# Changing a nanobody against TrbI, step by step

The target is the type-F conjugative transfer system protein TrbI from Woeseiaceae.

Target sequence: MSGAVAALAVLAGQSLLAPPPLRVATVDINSLVLGEIERLQQRGMDPARAEAYAQLWGPLLDKSVRGIADDYGVVLLASPAVAAGAPDLTNVLKERLDRDLDAFP

Starting nanobody, numbered sequentially rather than by an antibody scheme: QVQLQESGGGLVQAGGSLRLSCAASGTINRLSIMGWYRQAPGKERELVASITYRGITNYADSVKGRFTISRDNAKNTVYLQMNSLKPEDTAVYYCAVFIIRVGGHLSSDIYWGQGTQVTVSS

In silico complex, binder last:
């Protein structure tokens, strides 16, 4: 078997065995939490009575993050440290979370 | 862990003013809310005023226009300027810090000061 044929087989095998590219997107979780805190504050919610709300909000946030990662086929990074090159899905996350929150009293 | 040190309470005549201060030790994040609560004898503790890290305020209706909450994030300190004091403002005033943490999941804690007495005489 010539070296050229062996080299082509190796290159083809490397392409077939390479993991798919990691698709990455960002969400700014802290900005969303801060915005929700401020929204509730403006509506007169007593912070000391917010424990029950946090018990509701936390799982909905987790659900929304997982749903976006699955639907968009991405790994979500929870940091604004990326200067460029990754789409920011914070508004998508906010819309899902707001919809889910409106479904609960 | 957060520890709170309150100051500024005392006895004042109706119509007078007091300024409460509360310094927090430990780590305070951008998701924190600082606030003042009060409890008069025979009553439940109630929110007086609260303020977010970015300065969004919430006031009890009974104190709007008379009390002003502010915070100095560099000093981790919250203030309550109380003007036009009335006898019904007499209570123990408690500083509180509400902290939300994001780390794998949301969690929250509230820390309370020891309280400072405010007495408004007629």
């Amino acid at each position: 078997m010539s070296g050229a044929v062996a080299a082509l087989a190796v290159l083809a095998g490397q392409s077939l065995l390479a993991p798919p590219p990691l698709r990455v997107a960002t969400v700014d979780i802290n900005s969303l939490v801060l915005g929700e805190i401020e929204r509730l504050q403006q509506r007169g919610m007593d912070p000391a009575r917010a424990e029950a709300y946090a018990q509701l909000w936390g799982p909905l946030l987790d659900k929304s993050v997982r749903g976006i990662a699955d639907d968009y086929g991405v790994v979500l990074l929870a940091s604004p440290a990326v200067a460029a090159g990754a789409p920011d899905l914070t508004n998508v996350l906010k819309e899902r979370l707001d919809r889910d929150l409106d479904a609960f009293p | 862990q957060v520890q709170l040190q309150e100051s500024g309470g005392g006895l004042v005549q109706a119509g007078g003013s007091l300024r409460l201060s509360c310094a927090a030790s430990g780590t305070i994040n951008r998701l924190s809310i600082m606030g003042w609560y009060r409890q008069a004898p025979g009553k439940e503790r109630e929110l007086v005023a609260s303020i977010t890290y970015r300065g969004i305020t919430n006031y009890a209706d009974s104190v709007k226009g008379r009390f002003t909450i502010s915070r100095d994030n560099a000093k981790n300190t919250v203030y309550l300027q109380m003007n036009s004091l009335k006898p019904e403002d007499t209570a123990v005033y408690y500083c509180a810090v509400f902290i939300i943490r994001v780390g794998g999941h949301l969690s929250s804690d509230i820390y309370w000061g020891q309280g400072t007495q405010v007495t408004v005489s007629s």

All structures here, and all effects on binding, are computed rather than measured.

## Step 1: R30K/I33Q/N58M

Binder Arg30 grazes target Leu34, Ile33 rests on target Ile37 and Pro47, and Asn58 hydrogen-bonds to the target's Met45 backbone. What happens when all three change?

Computed binding drops sharply, and no reliable pose emerges. Losing a nonpolar contact and a hydrogen bond together may be responsible.

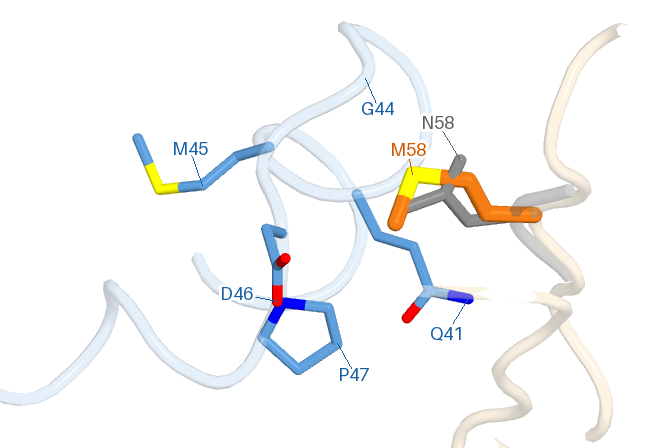
N58M near target Gln41, Gly44 and Met45, with the old side chain gray, the new one orange and the target blue. The close-ups each come from a single predicted structure, whose polar contacts are dashed; the text goes by what most predictions agree on, which may be fewer bonds.

## Step 2: I56N/F98W

Binder Ile56 lies against target Glu38 and Gln42, while Phe98 meets target Pro47. How do an amide and a larger ring fare?

The variant is predicted to bind more weakly. Its placement is uncertain, so contacts cannot explain the loss.

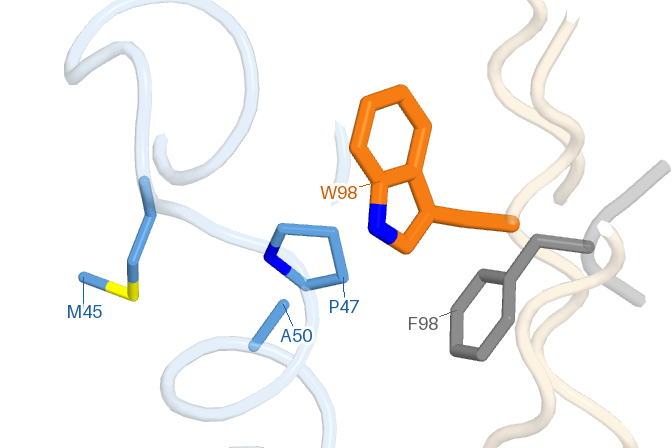
F98W beside target Met45, Pro47 and Ala50.

## Step 3: T57A/N58L/I100P

Binder Thr57 brushes target Gln41, Asn58 bonds to the target's Met45 backbone, and Ile100 contacts target Val33 and Ile37. What does replacing them do?

The modelled interaction gets much weaker, with no dependable pose. Proline may distort CDR3, and leucine cannot supply asparagine's side-chain hydrogen bond.

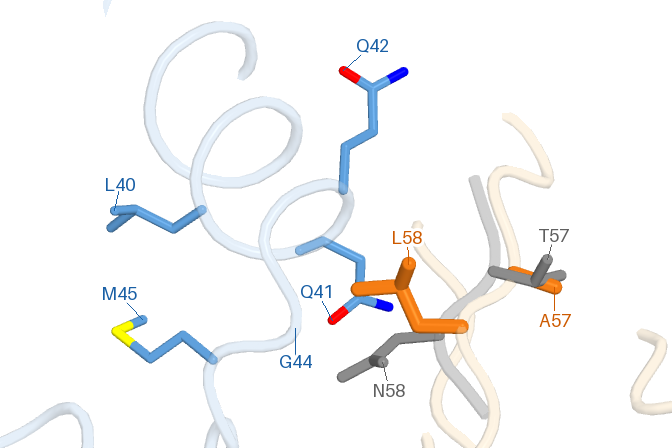
N58L and T57A overlaid on the earlier pose, near target Gln41, Gly44 and Met45.

## Step 4: I56Y/F98L

What if binder Ile56, next to target Glu38 and Gln42, gains a ring while Phe98, on target Pro47, loses one?

This pair badly underperforms in silico and cannot be placed reliably. Side-chain shape may matter at either site.

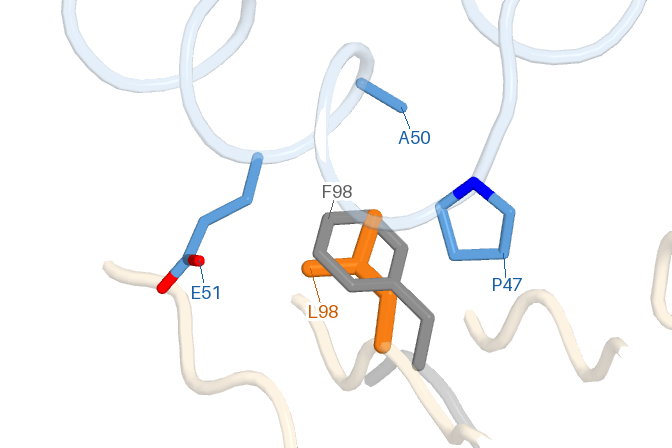
F98L near target Pro47, Ala50 and Glu51.

## Step 5: I100V/L106I/D109N

In the binder's CDR3, Ile100 touches target Val33 and Ile37, Leu106 touches target Trp57 and Gly58, and Asp109 has no steady partner. Do conservative changes matter here?

Computed binding goes up, and this becomes the working design. Val100 keeps both partners and adds target Trp57, while Ile106 moves to target Leu61 and Asp62. Binder Phe98 gains target Ala54, which Asn109 only grazes, and CDR2 loses some packing. CDR3 probably fits the helices better, though no single change can take the credit.

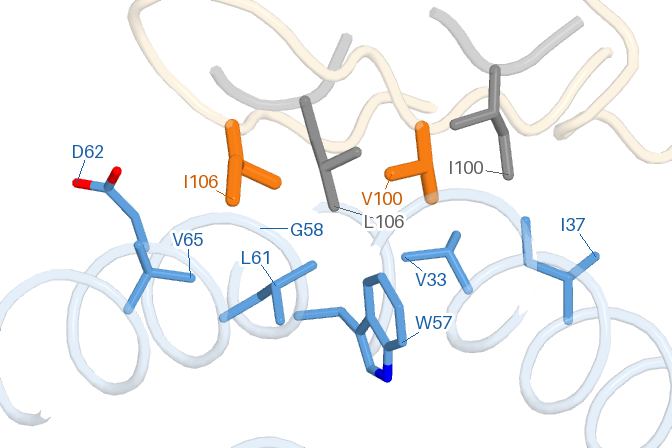
L106I and I100V among target Val33, Ile37, Trp57, Leu61 and Asp62.

## Step 6: I33L/V102G/I110T

Binder Ile33 now contacts target Ile37 and Gln41, Val102 meets target Ile29, and Ile110 covers target Ala50, Glu51 and Ala54. How does the new trio compare?

It is expected to reduce affinity. Leu33 leaves target Ile37 for Asp46 and Pro47, and Gly102 has no steady contact. Thr110 hydrogen-bonds to target Pro47 and Glu51, but that apparently fails to repay the lost hydrophobic packing.

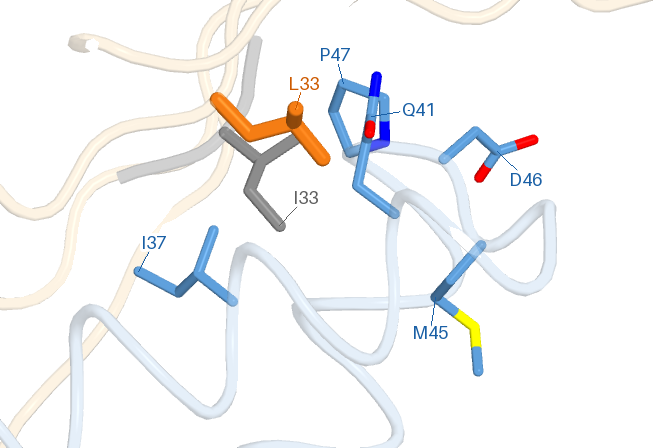
I33L with target Ile37, Gln41, Asp46 and Pro47.

## Step 7: V102I/S107T

Binder Val102 sits on target Ile29, and Ser107 skims target Gly58. What does one extra carbon on each do?

The modelled interaction gets stronger, and both changes are carried forward. Ile102 reaches target Ile29, Asn30 and Val33, while Thr107 stays peripheral. Binder His105 also gains a hydrogen bond to target Arg66. The wider packing or the new bond could explain the gain.

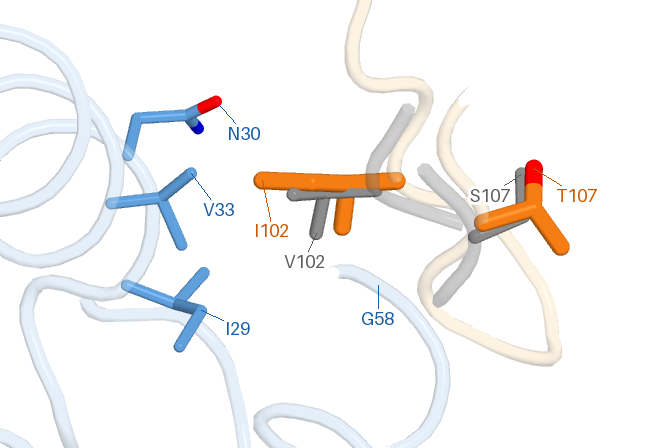
V102I and S107T near target Ile29, Asn30, Val33 and Gly58.

## Step 8: R30V/F98W/G104A

Binder Arg30 grazes target Leu34, Phe98 nestles among target Leu40, Met45, Tyr53 and Ala54, and Gly104's backbone bonds to target Arg66. Which way do these changes move binding?

Computed binding goes down. Val30 remains marginal, Trp98 contacts target Ile37 and Ala50 instead, and Ala104 loses the bond. Tryptophan may be too bulky for phenylalanine's site, consistent with step 2.

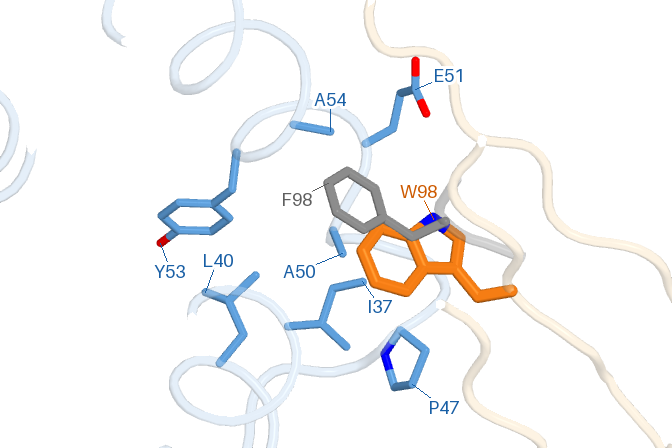
F98W among target Ile37, Leu40, Ala50, Tyr53 and Ala54.

## Step 9: L31T/S50L

Binder Leu31 leans on target Val33 and Leu34, and Ser50 hydrogen-bonds to target Gln41 through backbone and side chain. What if the first turns polar and the second nonpolar?

The variant is predicted to bind far more weakly. The pose shifts, putting Thr31 on target Ile29 and Leu50 on target Ile37. The original contacts may help hold the binder in register.

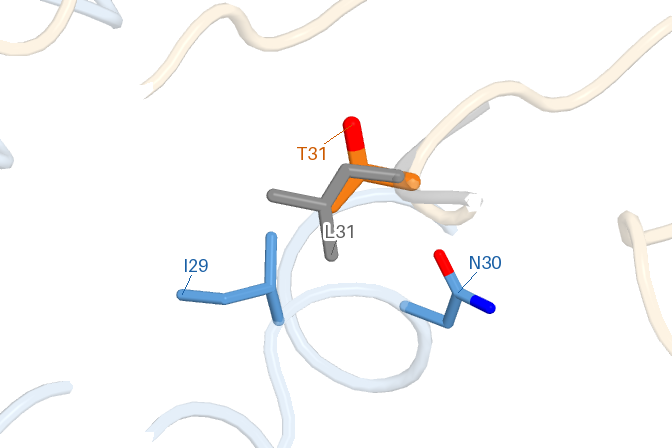
L31T in an overlay of the two binders, near target Ile29 and Asn30.

## Step 10: I33D/S108L

Binder Ile33 touches target Ile37 and Gln41, and Ser108 bonds to the target's Gly58 backbone. How do aspartate and leucine fare?

They underperform heavily in silico, leaving no trustworthy pose. A charge beside a hydrophobic surface and a missing hydroxyl are both plausible costs.

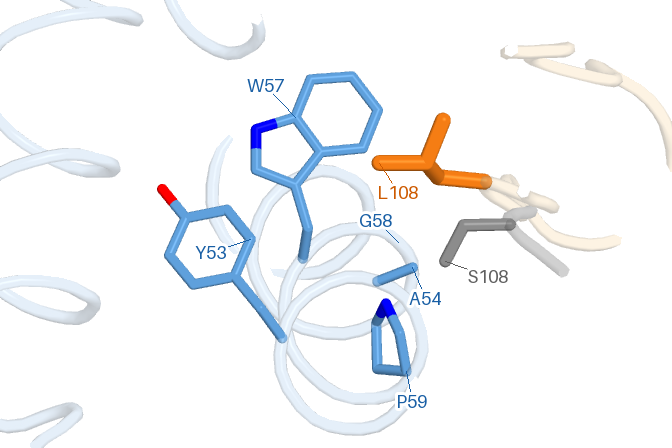
S108L beside target Tyr53, Ala54, Trp57 and Gly58.

## Step 11: S32N/I51V/N58E

Binder Ser32 brushes target Ile37, Ile51 brushes target Gln41, and Asn58 now bonds to that glutamine's backbone. What follows from changing them?

This variant is predicted to bind more tightly and becomes the working design. Asn32 and Val51 remain marginal, while Glu58 trades the hydrogen bond for packing against target Gln41. These contacts do not explain the gain.

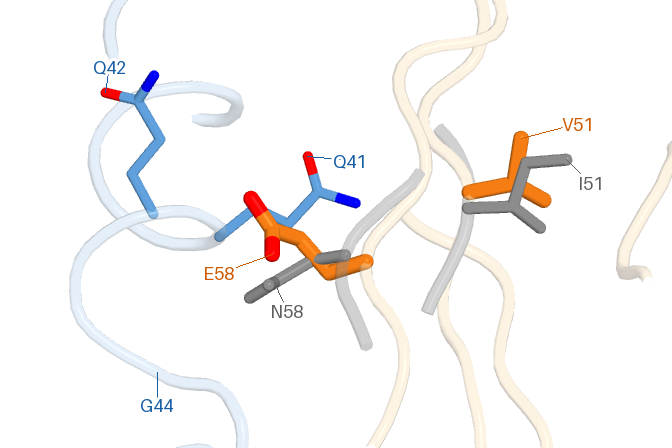
N58E and I51V near target Gln41, Gln42 and Gly44.

## Step 12: L31Q/S50V

Binder Leu31 spans target Asn30, Val33 and Leu34, and Ser50 still bonds to target Gln41. Can glutamine and valine stand in?

Computed binding falls steeply. The binder shifts, with Gln31 only skimming target Ile29 and Asn30, and Val50 meeting target Ile37. As in step 9, lost packing and lost hydrogen bonds probably let it slide.

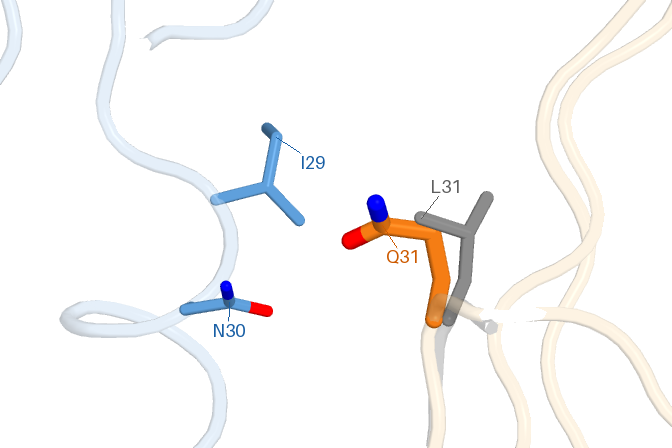
L31Q in an overlay of the two binders, near target Ile29 and Asn30.

## Step 13: S50P/I102V/T107Y

Binder Ser50 bonds to target Gln41, Ile102 now contacts only target Ile29, and Thr107 grazes target Gly58. What do these replacements bring?

They are expected to reduce affinity greatly, and no convincing pose is found. Proline is a likely culprit, having neither a hydroxyl nor a backbone NH, although the bulky tyrosine may contribute.

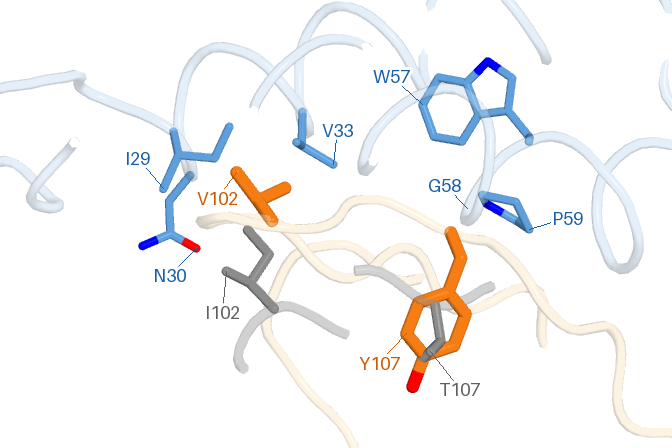
I102V and T107Y overlaid on the earlier pose, near target Ile29, Val33 and Gly58.

## Step 14: S50G/G104R

Binder Ser50 and Gly104 hydrogen-bond to target Gln41 and Arg66, respectively. What if one loses its side chain and the other gains one?

The modelled interaction gets far weaker, and its geometry is unresolved. Removing the hydroxyl may hurt, as may putting a positive charge near target Arg66.

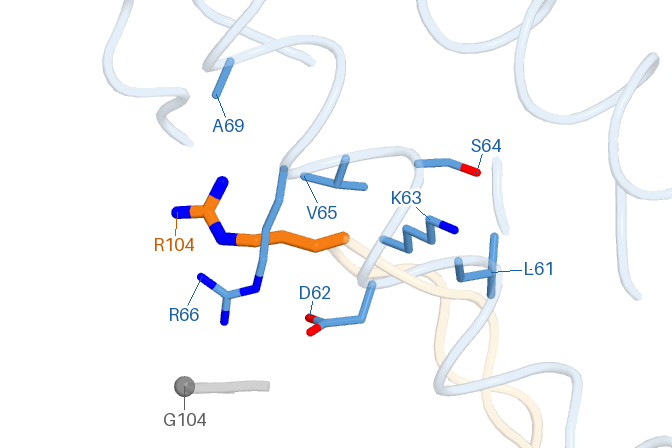
G104R overlaid on the earlier pose, near target Asp62, Val65 and Arg66.

## Step 15: L31S/S50N

Binder Leu31 covers target Asn30, Val33 and Leu34, while Ser50 pairs with target Gln41. How do two polar replacements perform?

Predicted binding is much weaker. Asn50 keeps a side-chain bond to target Gln41 but loses the backbone one, and Ser31 hardly reaches the helix. The loss may come from either position.

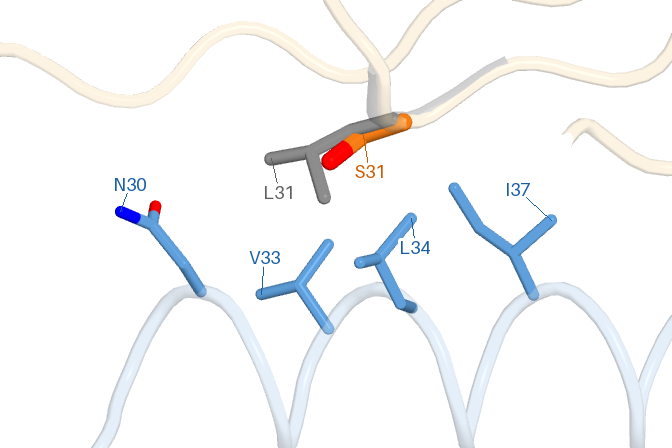
L31S facing target Asn30, Val33, Leu34 and Ile37.

## Step 16: E58N/I102V/N109D

Binder Glu58 rests on target Gln41, Ile102 meets target Ile29, and Asn109 brushes target Ala54. What happens when all three revert to their starting residues?

Computed binding is about the same, and the working design stays. Asn58 bonds to the target's Gln41 backbone, Val102 and Asp109 keep the same partners, and binder Thr52 and Thr57 gain hydrogen bonds. The earlier gains may owe more to their other changes, unless effects cancel here.

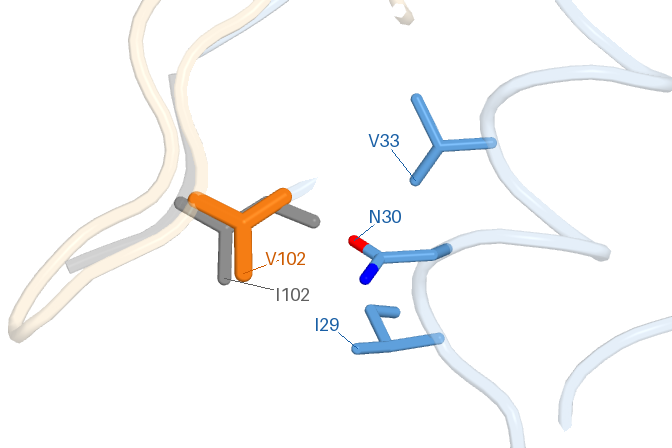
I102V near target Ile29, Asn30 and Val33.

## Step 17: V51S/N109V

Binder Val51 and Asn109 lightly touch target Gln41 and Ala54, respectively. Does their polarity matter?

The variant roughly ties in silico and is not adopted. Both new residues stay at the fringe of the interface, which probably explains the tolerance.

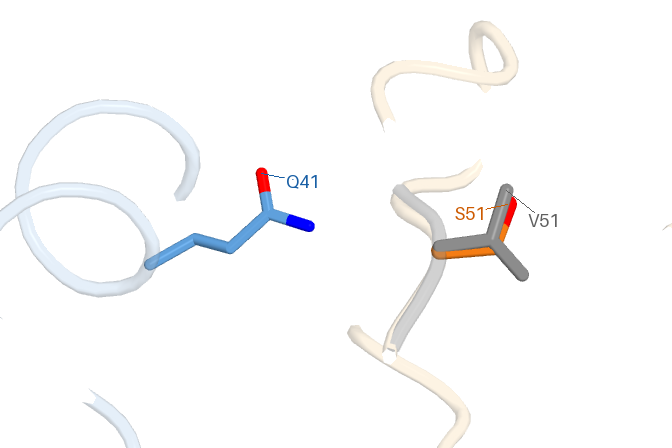
V51S beside target Gln41.

## Step 18: I33M/T52P/N109G

Binder Ile33 contacts target Ile37, Gln41 and Met45, Thr52 contacts target Glu38 and Gln41, and Asn109 grazes target Ala54. How does this combination fare?

Computed binding goes down sharply. Met33 loses target Met45, Pro52 loses target Glu38, and Gly109 remains marginal. Binder Arg54's salt bridge to that glutamate also disappears, suggesting that proline reshapes CDR2.

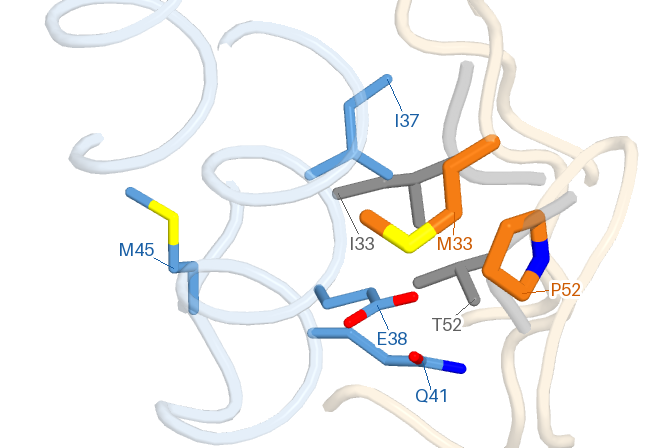
I33M and T52P with target Ile37, Glu38, Gln41 and Met45.

## Step 19: N32V/I33R/G104T

Binder Asn32 skims target Ile37, Ile33 lies against target Ile37, Gln41 and Met45, and Gly104 bonds to target Arg66. What comes of replacing them?

The modelled interaction gets much weaker. Val32 is peripheral and Thr104 preserves the backbone bond, but Arg33 retains only target Ile37, and binder Leu31 loses target Val33 and Leu34. The long, charged arginine may push CDR1 out of place.

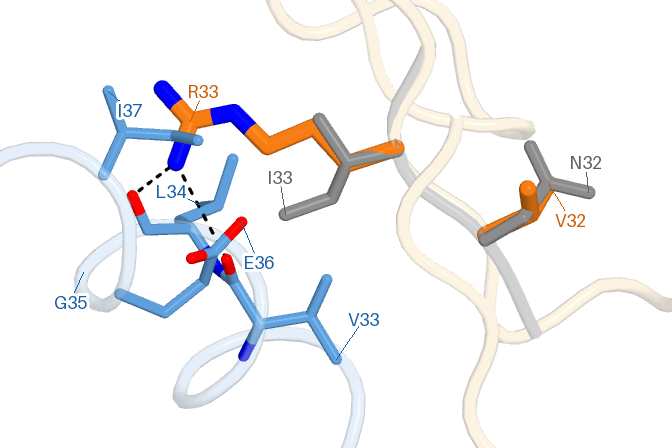
I33R and N32V in an overlay of the two binders, near target Val33, Leu34 and Ile37.

## What the predictions favor

The best design comes from step 11 and carries S32N/I51V/N58E/I100V/V102I/L106I/S107T/D109N. It far outperforms the start in silico, with a confidently modelled interface.

Final sequence: QVQLQESGGGLVQAGGSLRLSCAASGTINRLNIMGWYRQAPGKERELVASVTYRGITEYADSVKGRFTISRDNAKNTVYLQMNSLKPEDTAVYYCAVFIVRIGGHITSNIYWGQGTQVTVSS

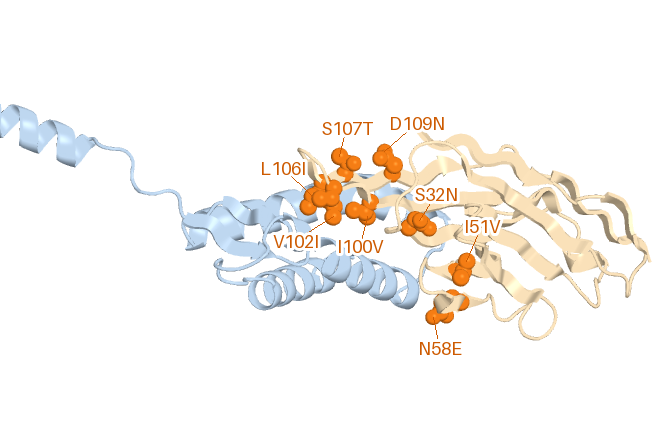
The final complex, with the target pale blue, the binder pale orange and side chains that differ from the start as orange spheres.

Because changes always came in groups, preferences at single positions are inferences.

The predictions favor aliphatic side chains along the target's hydrophobic strip of Ile29, Val33, Leu34 and Ile37, supplied by binder Leu31, Ile33, Val100 and isoleucine or valine at 102. Binder Phe98 appears well sized for the site formed by target Leu40, Met45, Tyr53, Ala54 and Trp57. Binder Ile106 extends the packing to target Leu61 and Asp62, and Ile110 to target Ala50 and Ala54.

They also favor well-placed polar groups. Binder Ser50 bonds to target Gln41, and every variant replacing it fares far worse in silico. Binder Arg54 forms a salt bridge with target Glu38, which binder Thr52 and Ile56 also contact. In CDR3, Gly104 and His105 bond to target Arg66, and the small Ser108 bonds to the target's backbone.

Binder positions 51 and 109 appear tolerant. The predictions argue against polar residues at 31, charge or even a different shape at 33, tryptophan or leucine at 98, glycine at 102, and proline at 50, 52 or 100.